The target is a bacterial DUF1284 domain-containing protein, or possibly one domain of it: MSYINLRPHHFLCIPGYKGYGYSKKFEVNMEKVIKSLTQGVNVKITLGNDDICEHCLSPNSSLCSQAYTEKLDSTVMGILGLKEGEVVDFQEKIDVLKKIMTPLAHQKICKQCVWMKKGLCADTFKK

The starting design is a minibinder of 74 residues: PSLKDFSPADIELMREIFKERAPFMADAFEEYVANGGSGRVPVLLGDEDPDDPDAFTMSDMMEVFKNMLRVYYQ

This is the structural model for those sequences.
Amino acid sequence: MSYINLRPHHFLCIPGYKGYGYSKKFEVNMEKVIKSLTQGVNVKITLGNDDICEHCLSPNSSLCSQAYTEKLDSTVMGILGLKEGEVVDFQEKIDVLKKIMTPLAHQKICKQCVWMKKGLCADTFKK
Amino acid sequence: PSLKDFSPADIELMREIFKERAPFMADAFEEYVANGGSGRVPVLLGDEDPDDPDAFTMSDMMEVFKNMLRVYYQ
Repeated sequence: MSYINLRPHHFLCIPGYKGYGYSKKFEVNMEKVIKSLTQGVNVKITLGNDDICEHCLSPNSSLCSQAYTEKLDSTVMGILGLKEGEVVDFQEKIDVLKKIMTPLAHQKICKQCVWMKKGLCADTFKK
Repeated sequence: PSLKDFSPADIELMREIFKERAPFMADAFEEYVANGGSGRVPVLLGDEDPDDPDAFTMSDMMEVFKNMLRVYYQ
């Protein structure tokens, strides 16, 4: 059975993705991942690099602090009750997240994220 | 939210969730509970200044949990 490997904090990012990324390679990969999720491919909850990270910025980038992103992962695991290695339905978890996340909490959680700083995520969890 | 919005059972459930899923928040949660939910307790997800008025706090996290309880236990 195939699945998409996703780290938990990408549940905050994917619903608001507007086609902008670190590189063209990243954007092509992100669109491929989103297409798979839209087609109903399940997610395996992964800590560390996932199918999106494969085409992210280099390890030297200060924009993607490992300590920060690990804490984001833990935060989302707490909010959604996720566990590493668990196989879940992406849209089911997004539907729950949209009911429980507030725009203010999302903004504060992701305050250090380059995409949030650029204003690209502001409407993700608006009601 | 006020700490009064949460039953003792809700508090115990949240304690277990932090312990199992988000252990870095556990100390902040216990500080928040110990001060009756009246104090400002920053969570510090990254290199944030703990005195930044826009920092993520345990009160912010508890608002999210209040919504989670409504979805799963209402």

The site lies mainly on helices of the target, in the stretches from Tyr68 to Lys83 and from Val96 to Gln112. It mixes hydrophobic side chains, such as Ile79, Ile100 and Ile109, with several lysines. All structures and outcomes here are computed predictions, and none comes from an experiment. Each mutant is made from the best design so far, called the template, and compared with it. Mutations always refer to the binder.

What happens when two acidic residues change length, in p.Glu48Asp and p.Asp60Glu? Loop residue Glu48 forms a salt bridge with target Lys111, and Asp60 in helix 3 forms one with target Lys108.

The mutant ranks about level with the template, which is kept. Both salt bridges survive, Asp48 adds a hydrogen bond to target Gln112, and the longer Glu60 reaches target Leu104. Together, these extra contacts bring no evident gain.

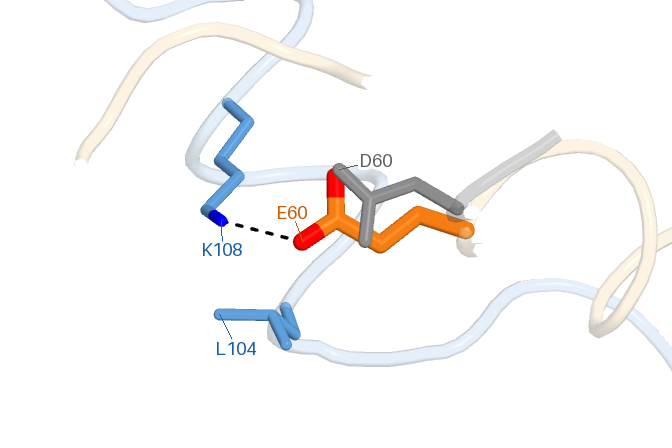
The p.Asp60Glu mutation beside target Leu104 and Lys108, with the old side chain in gray, the new one in orange and target residues in blue. Here and below, any dashes link polar atoms that lie close in one sampled model; only those that persist from model to model count as bonds in the text.

How does the binder respond to two loop arginines, p.Leu45Arg and p.Phe56Arg? Leu45 rests against target Tyr68, Lys71 and Ile109, and Phe56 against target Ala105, Lys108 and Ile109.

Predicted binding is far weaker, and the pair is discarded. The mutant cannot be placed reliably on the target, so its contacts are unknown. Positive charges probably suit this hydrophobic, lysine-bordered patch poorly, though neither mutation can be blamed alone.

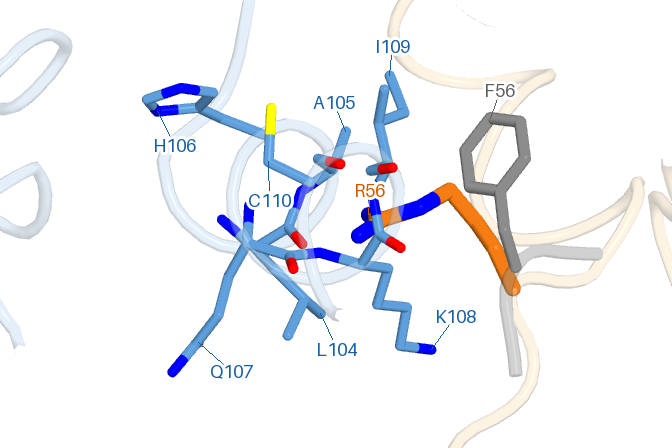
The p.Phe56Arg mutation, overlaid on the template's pose, near target Ala105, Lys108 and Ile109.

What follows from p.Ile11Arg with p.Leu45Phe? Ile11 in helix 1 has no lasting contact with the target, while Leu45 meets target Tyr68, Lys71 and Ile109.

Predicted binding is about the same, and the template stays. Arg11 also finds no steady partner, and Phe45 lies against target Tyr68 and Gln112. Binder Leu44 takes up contact with target Ile109, which may compensate for the shift. Binder Arg21 loses its hydrogen bond to the backbone of target Leu82, without an evident net cost.

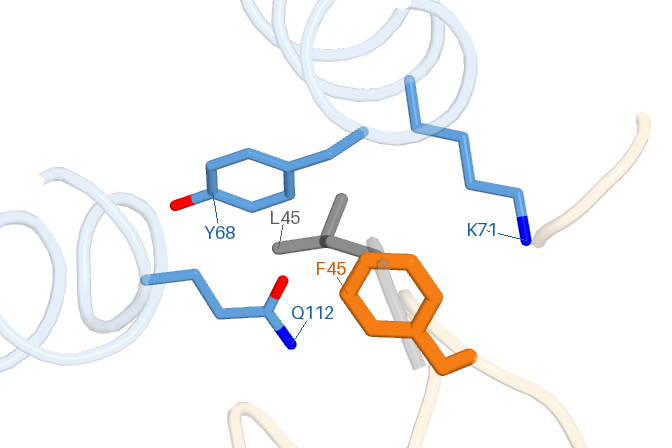
The p.Leu45Phe mutation among target Tyr68, Lys71 and Gln112, with the template overlaid on the new pose.

Where does a mutant with p.Arg21Ile and p.Met25His rank? Arg21 in helix 1 touches target Met77 and Gly78 and bonds to the Leu82 backbone, and Met25 in helix 2 covers target Thr75.

It ranks lower and is dropped. Ile21 contacts target Met77, Gly81 and Lys83, but its side chain cannot form a hydrogen bond. His25 touches target Ser74 and Thr75 and hydrogen-bonds to the latter. The cost could come from the altered fit at position 21 or from partly burying a polar histidine.

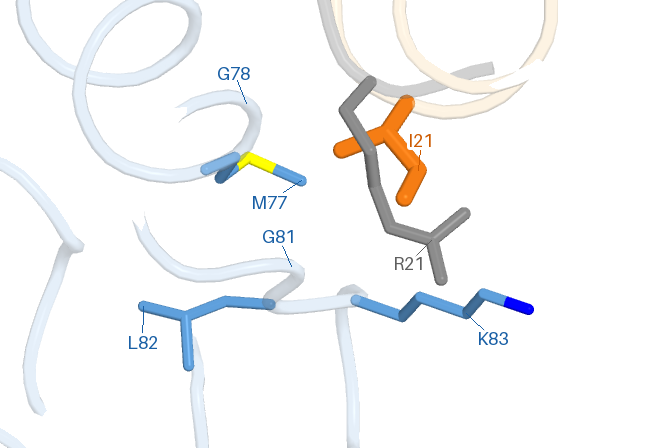
The p.Arg21Ile mutation with target Met77, Gly78, Gly81, Leu82 and Lys83.

What is the effect of p.Ala22Met and p.Met61Gln? Loop residue Ala22 touches target Ser74, and Met61 in helix 3 touches target Ile79.

The ranking hardly moves, so neither is kept. Met22 extends over target Thr75 and Gly78, while Gln61 only grazes Thr75. Binder Met68 picks up target Ile79, and helix 1 loses some contacts. Gains and losses may cancel.

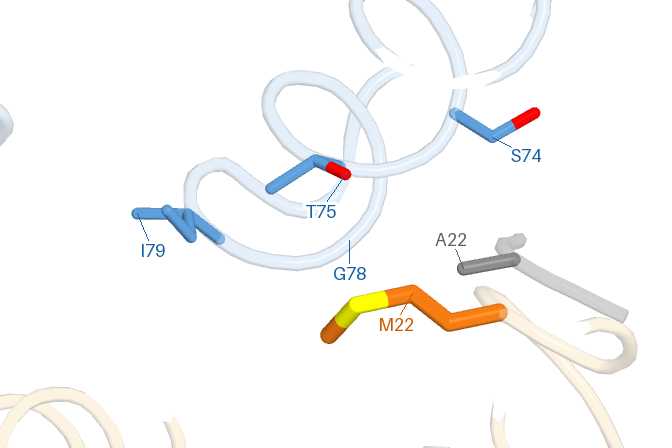
The p.Ala22Met mutation beside target Ser74, Thr75, Gly78 and Ile79.

How do p.Phe24Met and p.Pro53Leu fare? Phe24 in helix 2 lies against target Lys71 and Ser74, and loop residue Pro53 just brushes target Lys108.

The modelled interface deteriorates sharply, and the template is retained. Met24 keeps target Ser74 but loses Lys71, and Leu53 remains marginal. Binder Arg21 also loses its contacts with target Met77, Gly78 and Leu82. The aromatic ring may help seat this side of the binder, although removing proline could also loosen the loop.

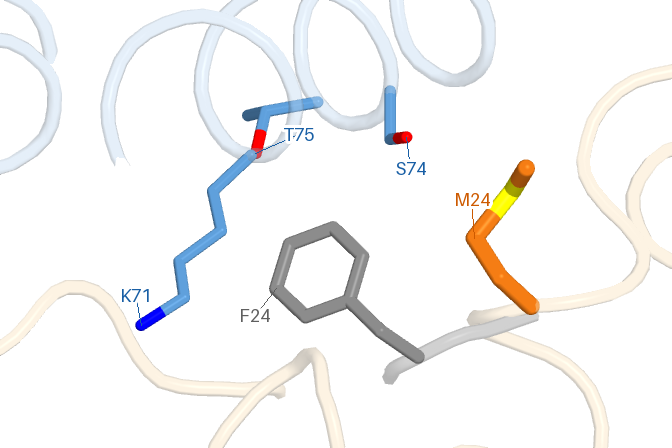
The p.Phe24Met mutation near target Lys71, Ser74 and Thr75.

What comes of removing one negative charge and adding another, with p.Asp54Asn and p.Val64Glu? Loop residue Asp54 skims target Lys108 and Lys111, while Val64 in helix 3 sits against target Ile79.

This mutant is predicted to bind far worse and is set aside. No dependable bound arrangement emerges. A plausible cause is the cost of stripping water from a glutamate to place it against isoleucine, but the mutation at position 54 may contribute.

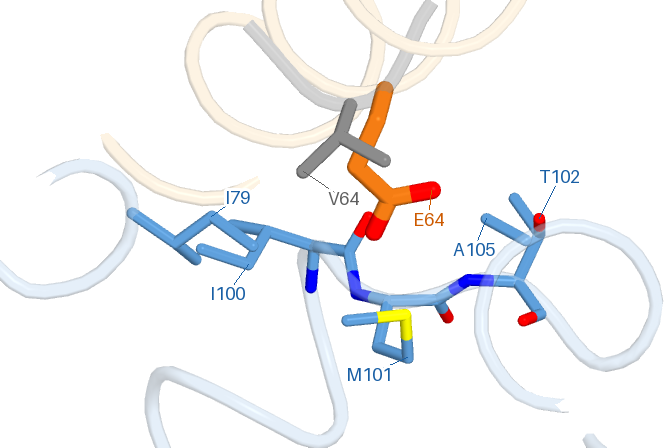
The p.Val64Glu mutation, overlaid on the template's pose, near target Ile79, Ile100 and Ala105.

What do p.Asp60Glu and p.Phe65Met do together in helix 3? Asp60 pairs with target Lys108, and Phe65 lies over target Gly78.

The modelled interface improves, and this mutant becomes the template. Glu60 keeps the salt bridge and adds target Leu104, while Met65 has only glancing contact with target Gly78 and Ile79. Because p.Asp60Glu brings no gain alongside p.Glu48Asp, the benefit may depend on Met65 or on the combination. Flexible methionine might fit more easily than a ring, but the contacts do not settle this.

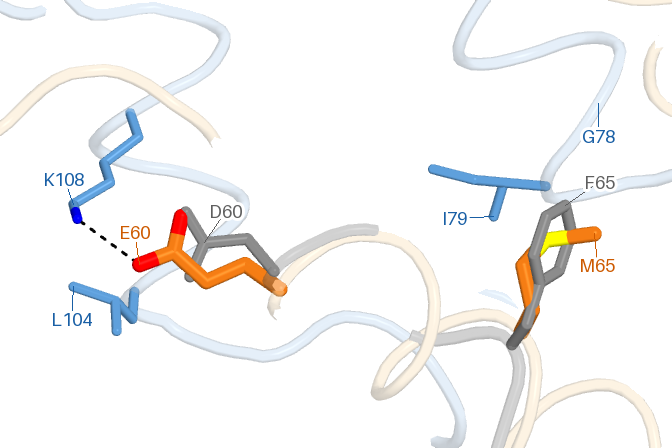
The p.Asp60Glu and p.Phe65Met mutations with target Gly78, Ile79, Leu104 and Lys108.

How does the new template respond to p.Ala55Asp and p.Phe56Asn? In the loop, Ala55 is only just in reach of target Lys108 and Lys111, whereas Phe56 nestles against target Ala105, Lys108 and Ile109.

The mutant ranks far lower and is not carried forward. Asp55 stays peripheral, and Asn56 retains only a faint contact with target Lys108. Loss of hydrophobic cover over target Ala105 and Ile109 is the likely reason, consistent with the earlier mutant carrying Arg56, though neither isolates this position.

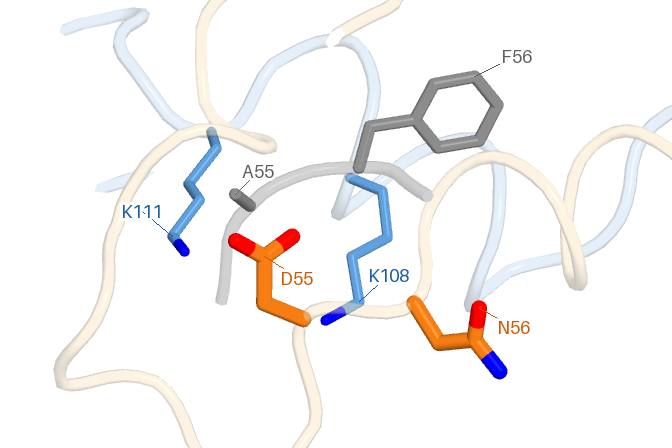
The p.Phe56Asn and p.Ala55Asp mutations beside target Lys108 and Lys111, with the template overlaid on the new pose.

What about two loop glutamines, p.Leu44Gln and p.Asp54Gln? In this template, Leu44 lightly touches target Lys71, and Asp54 lightly touches target Lys108 and Lys111.

Predicted binding is essentially unchanged, and the template stands. Gln44 makes a backbone hydrogen bond to target Lys71, and Gln54 stays at the fringe. Binder Asp47 gains a backbone bond to target Gln112, while binder Glu48 loses its salt bridge to target Lys111. These polar contacts seem to trade at little cost.

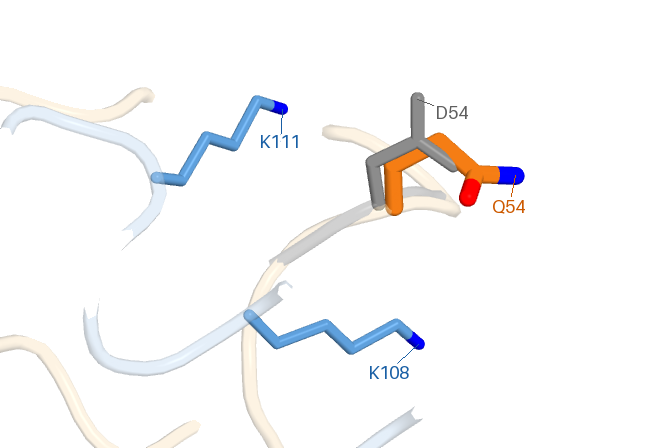
The p.Asp54Gln mutation near target Lys108 and Lys111.

What results from p.Phe24Ser with p.Met68Tyr? Phe24 contacts target Lys71 and Ser74, and Met68 in helix 3 contacts target Ile100.

Predicted binding is much weaker, so both are left behind. Ser24 hydrogen-bonds to target Ser74 but no longer reaches Lys71, while the binder's new Tyr68 still meets target Ile100. Both mutants lacking Phe24 lose its Lys71 contact and rank far lower, which suggests that the ring matters, although each carries a second mutation.

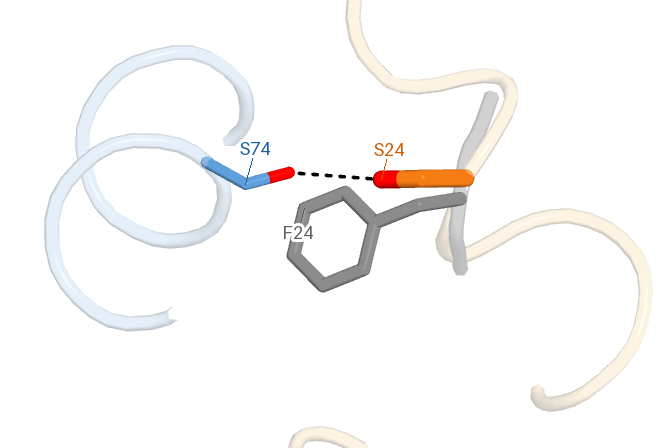
The p.Phe24Ser mutation beside target Ser74, with the template overlaid on the new pose.

How does the pairing of p.Ala22Met and p.Tyr72Arg turn out? Ala22 now only skims target Ser74 and Gly78, and Tyr72 in helix 3 leans on target Val96.

The mutant is predicted to bind better and takes over as the template. Met22 covers target Thr75 and Gly78. Arg72 lies along target Ile79, Leu80 and Ile100 and hydrogen-bonds to the backbone of Gly78 and Ile79, while binder Met68 also gains target Ile79. Helix 1 gives up some contacts. Since Met22 brings no gain alongside Gln61, the wider hydrophobic contact at position 72 is a plausible explanation, but it is not tested alone.

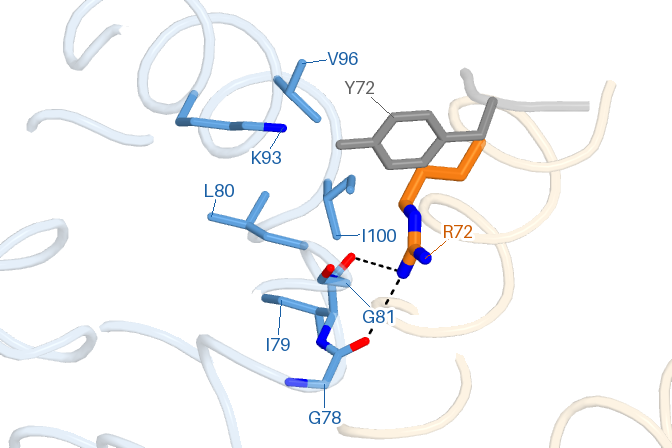
The p.Tyr72Arg mutation among target Gly78, Ile79, Leu80, Val96 and Ile100.

What happens when two acids are replaced, in p.Asp54Lys and p.Glu60Val? Asp54 sits at the edge of the interface, and Glu60 touches target Leu104 and forms a salt bridge with Lys108.

The mutant ranks about the same and is not adopted. Lys54 bonds through its backbone to target Lys108, and Val60 contacts target Leu104, Ala105 and Lys108. The salt bridge appears dispensable here, perhaps because nonpolar contact makes up for it.

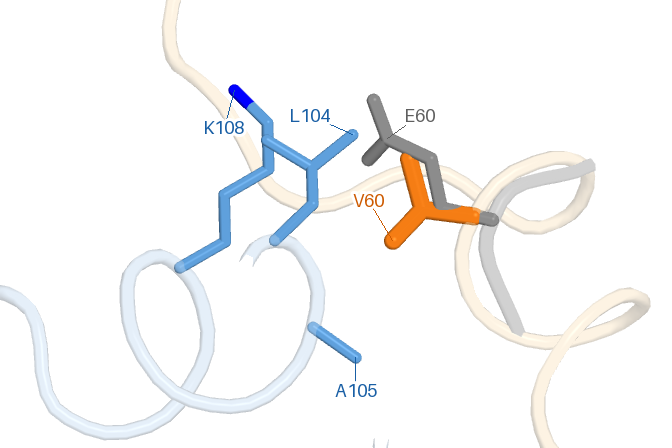
The p.Glu60Val mutation with target Leu104, Ala105 and Lys108.

How do the loop mutations p.Gly46Gln and p.Asp52Thr affect the design? Gly46 grazes target Tyr68 and Gln112, and Asp52 forms a salt bridge with target Lys111.

Predicted binding holds steady, leaving the template in place. Gln46 rests against target Gln112, and Thr52 has no persistent partner. Binder Glu48 and Asp54 now pair with target Lys111, so nearby acids can apparently stand in for one another.

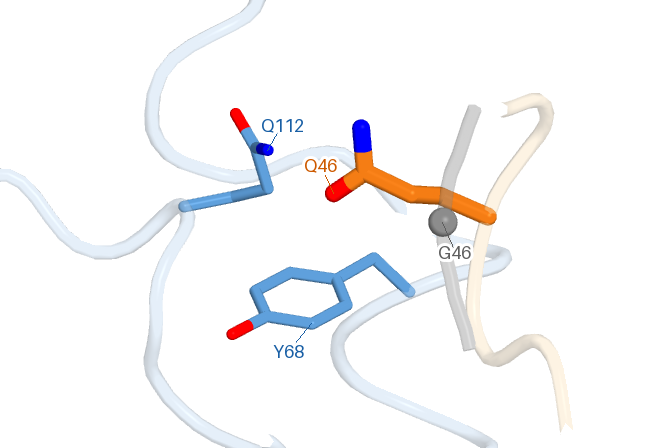
The p.Gly46Gln mutation near target Tyr68 and Gln112.

Where do p.Asp47Asn and p.Phe56Ile leave the ranking? In the loop, Asp47 makes slight contact with target Gln112, and Phe56 covers target Ala105, Lys108 and Ile109.

There is little difference, and the template is kept. Asn47 remains marginal, and Ile56 meets the same target residues as phenylalanine. Set beside the arginine and asparagine mutants, this suggests that position 56 needs hydrophobic bulk but can do without an aromatic ring.

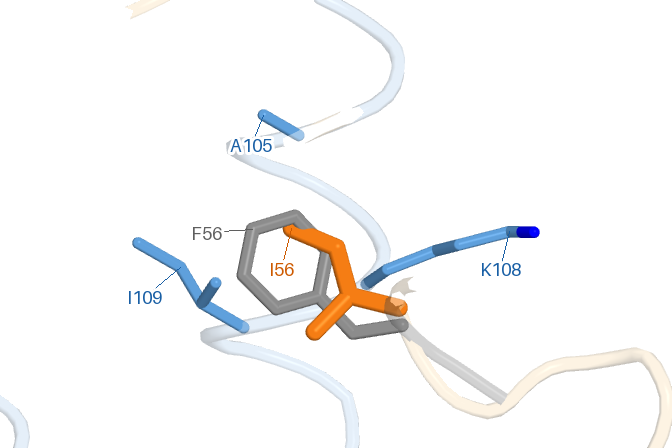
The p.Phe56Ile mutation beside target Ala105, Lys108 and Ile109.

What is the outcome of exchanging two arginines, with p.Arg21Gln and p.Arg72Leu? Arg21 touches target Gly78 and bonds to the Leu82 backbone. Arg72 contacts target Ile79, Leu80 and Ile100 and bonds to the backbone of Gly78 and Ile79.

The mutant is predicted to bind about as well, and the template remains. Gln21 preserves the Gly78 contact and the Leu82 bond and adds a bond to the backbone of target Met77. The binder's Leu72 loses the hydrogen bonds but still meets target Leu80 and Ile100, hinting that those nonpolar contacts matter more than the charge.

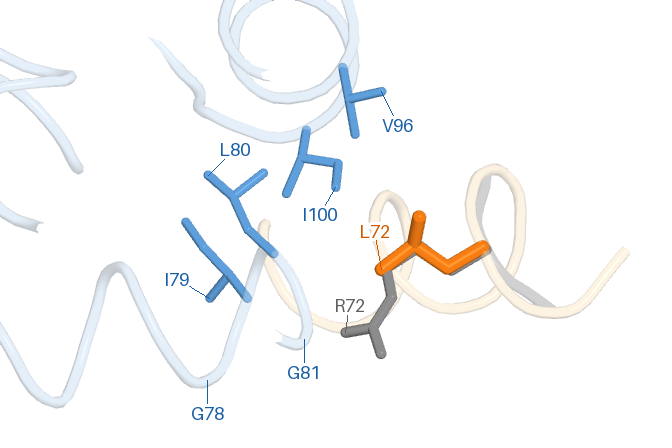
The p.Arg72Leu mutation among target Gly78, Ile79, Leu80 and Ile100.

The best design overall carries p.Ala22Met, p.Asp60Glu, p.Phe65Met and p.Tyr72Arg. It ranks far higher than the starting design, and its interface is predicted with confidence. Its sequence is: PSLKDFSPADIELMREIFKERMPFMADAFEEYVANGGSGRVPVLLGDEDPDDPDAFTMSEMMEVMKNMLRVRYQ

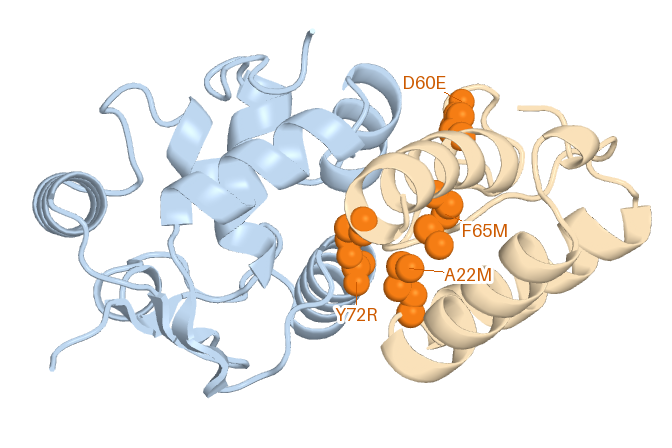
The whole final complex, with the target in pale blue, the binder in pale orange and side chains that differ from the start as orange spheres.

Against this target, the predictions favor a hydrophobic binder face with adaptable polar edges, although paired mutations make each position's role an inference. They favor phenylalanine at binder position 24 against target Lys71, a bulky hydrophobe such as phenylalanine or isoleucine at 56 against target Ala105 and Ile109, and leucine or phenylalanine at 45 beside target Tyr68. In helix 3, Val64 and Met68 cover target Ile79 and Ile100, and arginine or leucine at 72 reaches target Leu80 and Ile100. The best design also has methionines at 22 and 25 over target Thr75, and another at 65.

Binder position 21 accepts arginine or glutamine, both able to bond to the target backbone, and position 60 accepts glutamate or valine. Individual salt bridges to target Lys108 and Lys111 appear replaceable. The predictions argue against giving up the ring at position 24, placing a small polar side chain at 56, or bringing charge into the hydrophobic contacts at 45, 56 and 64.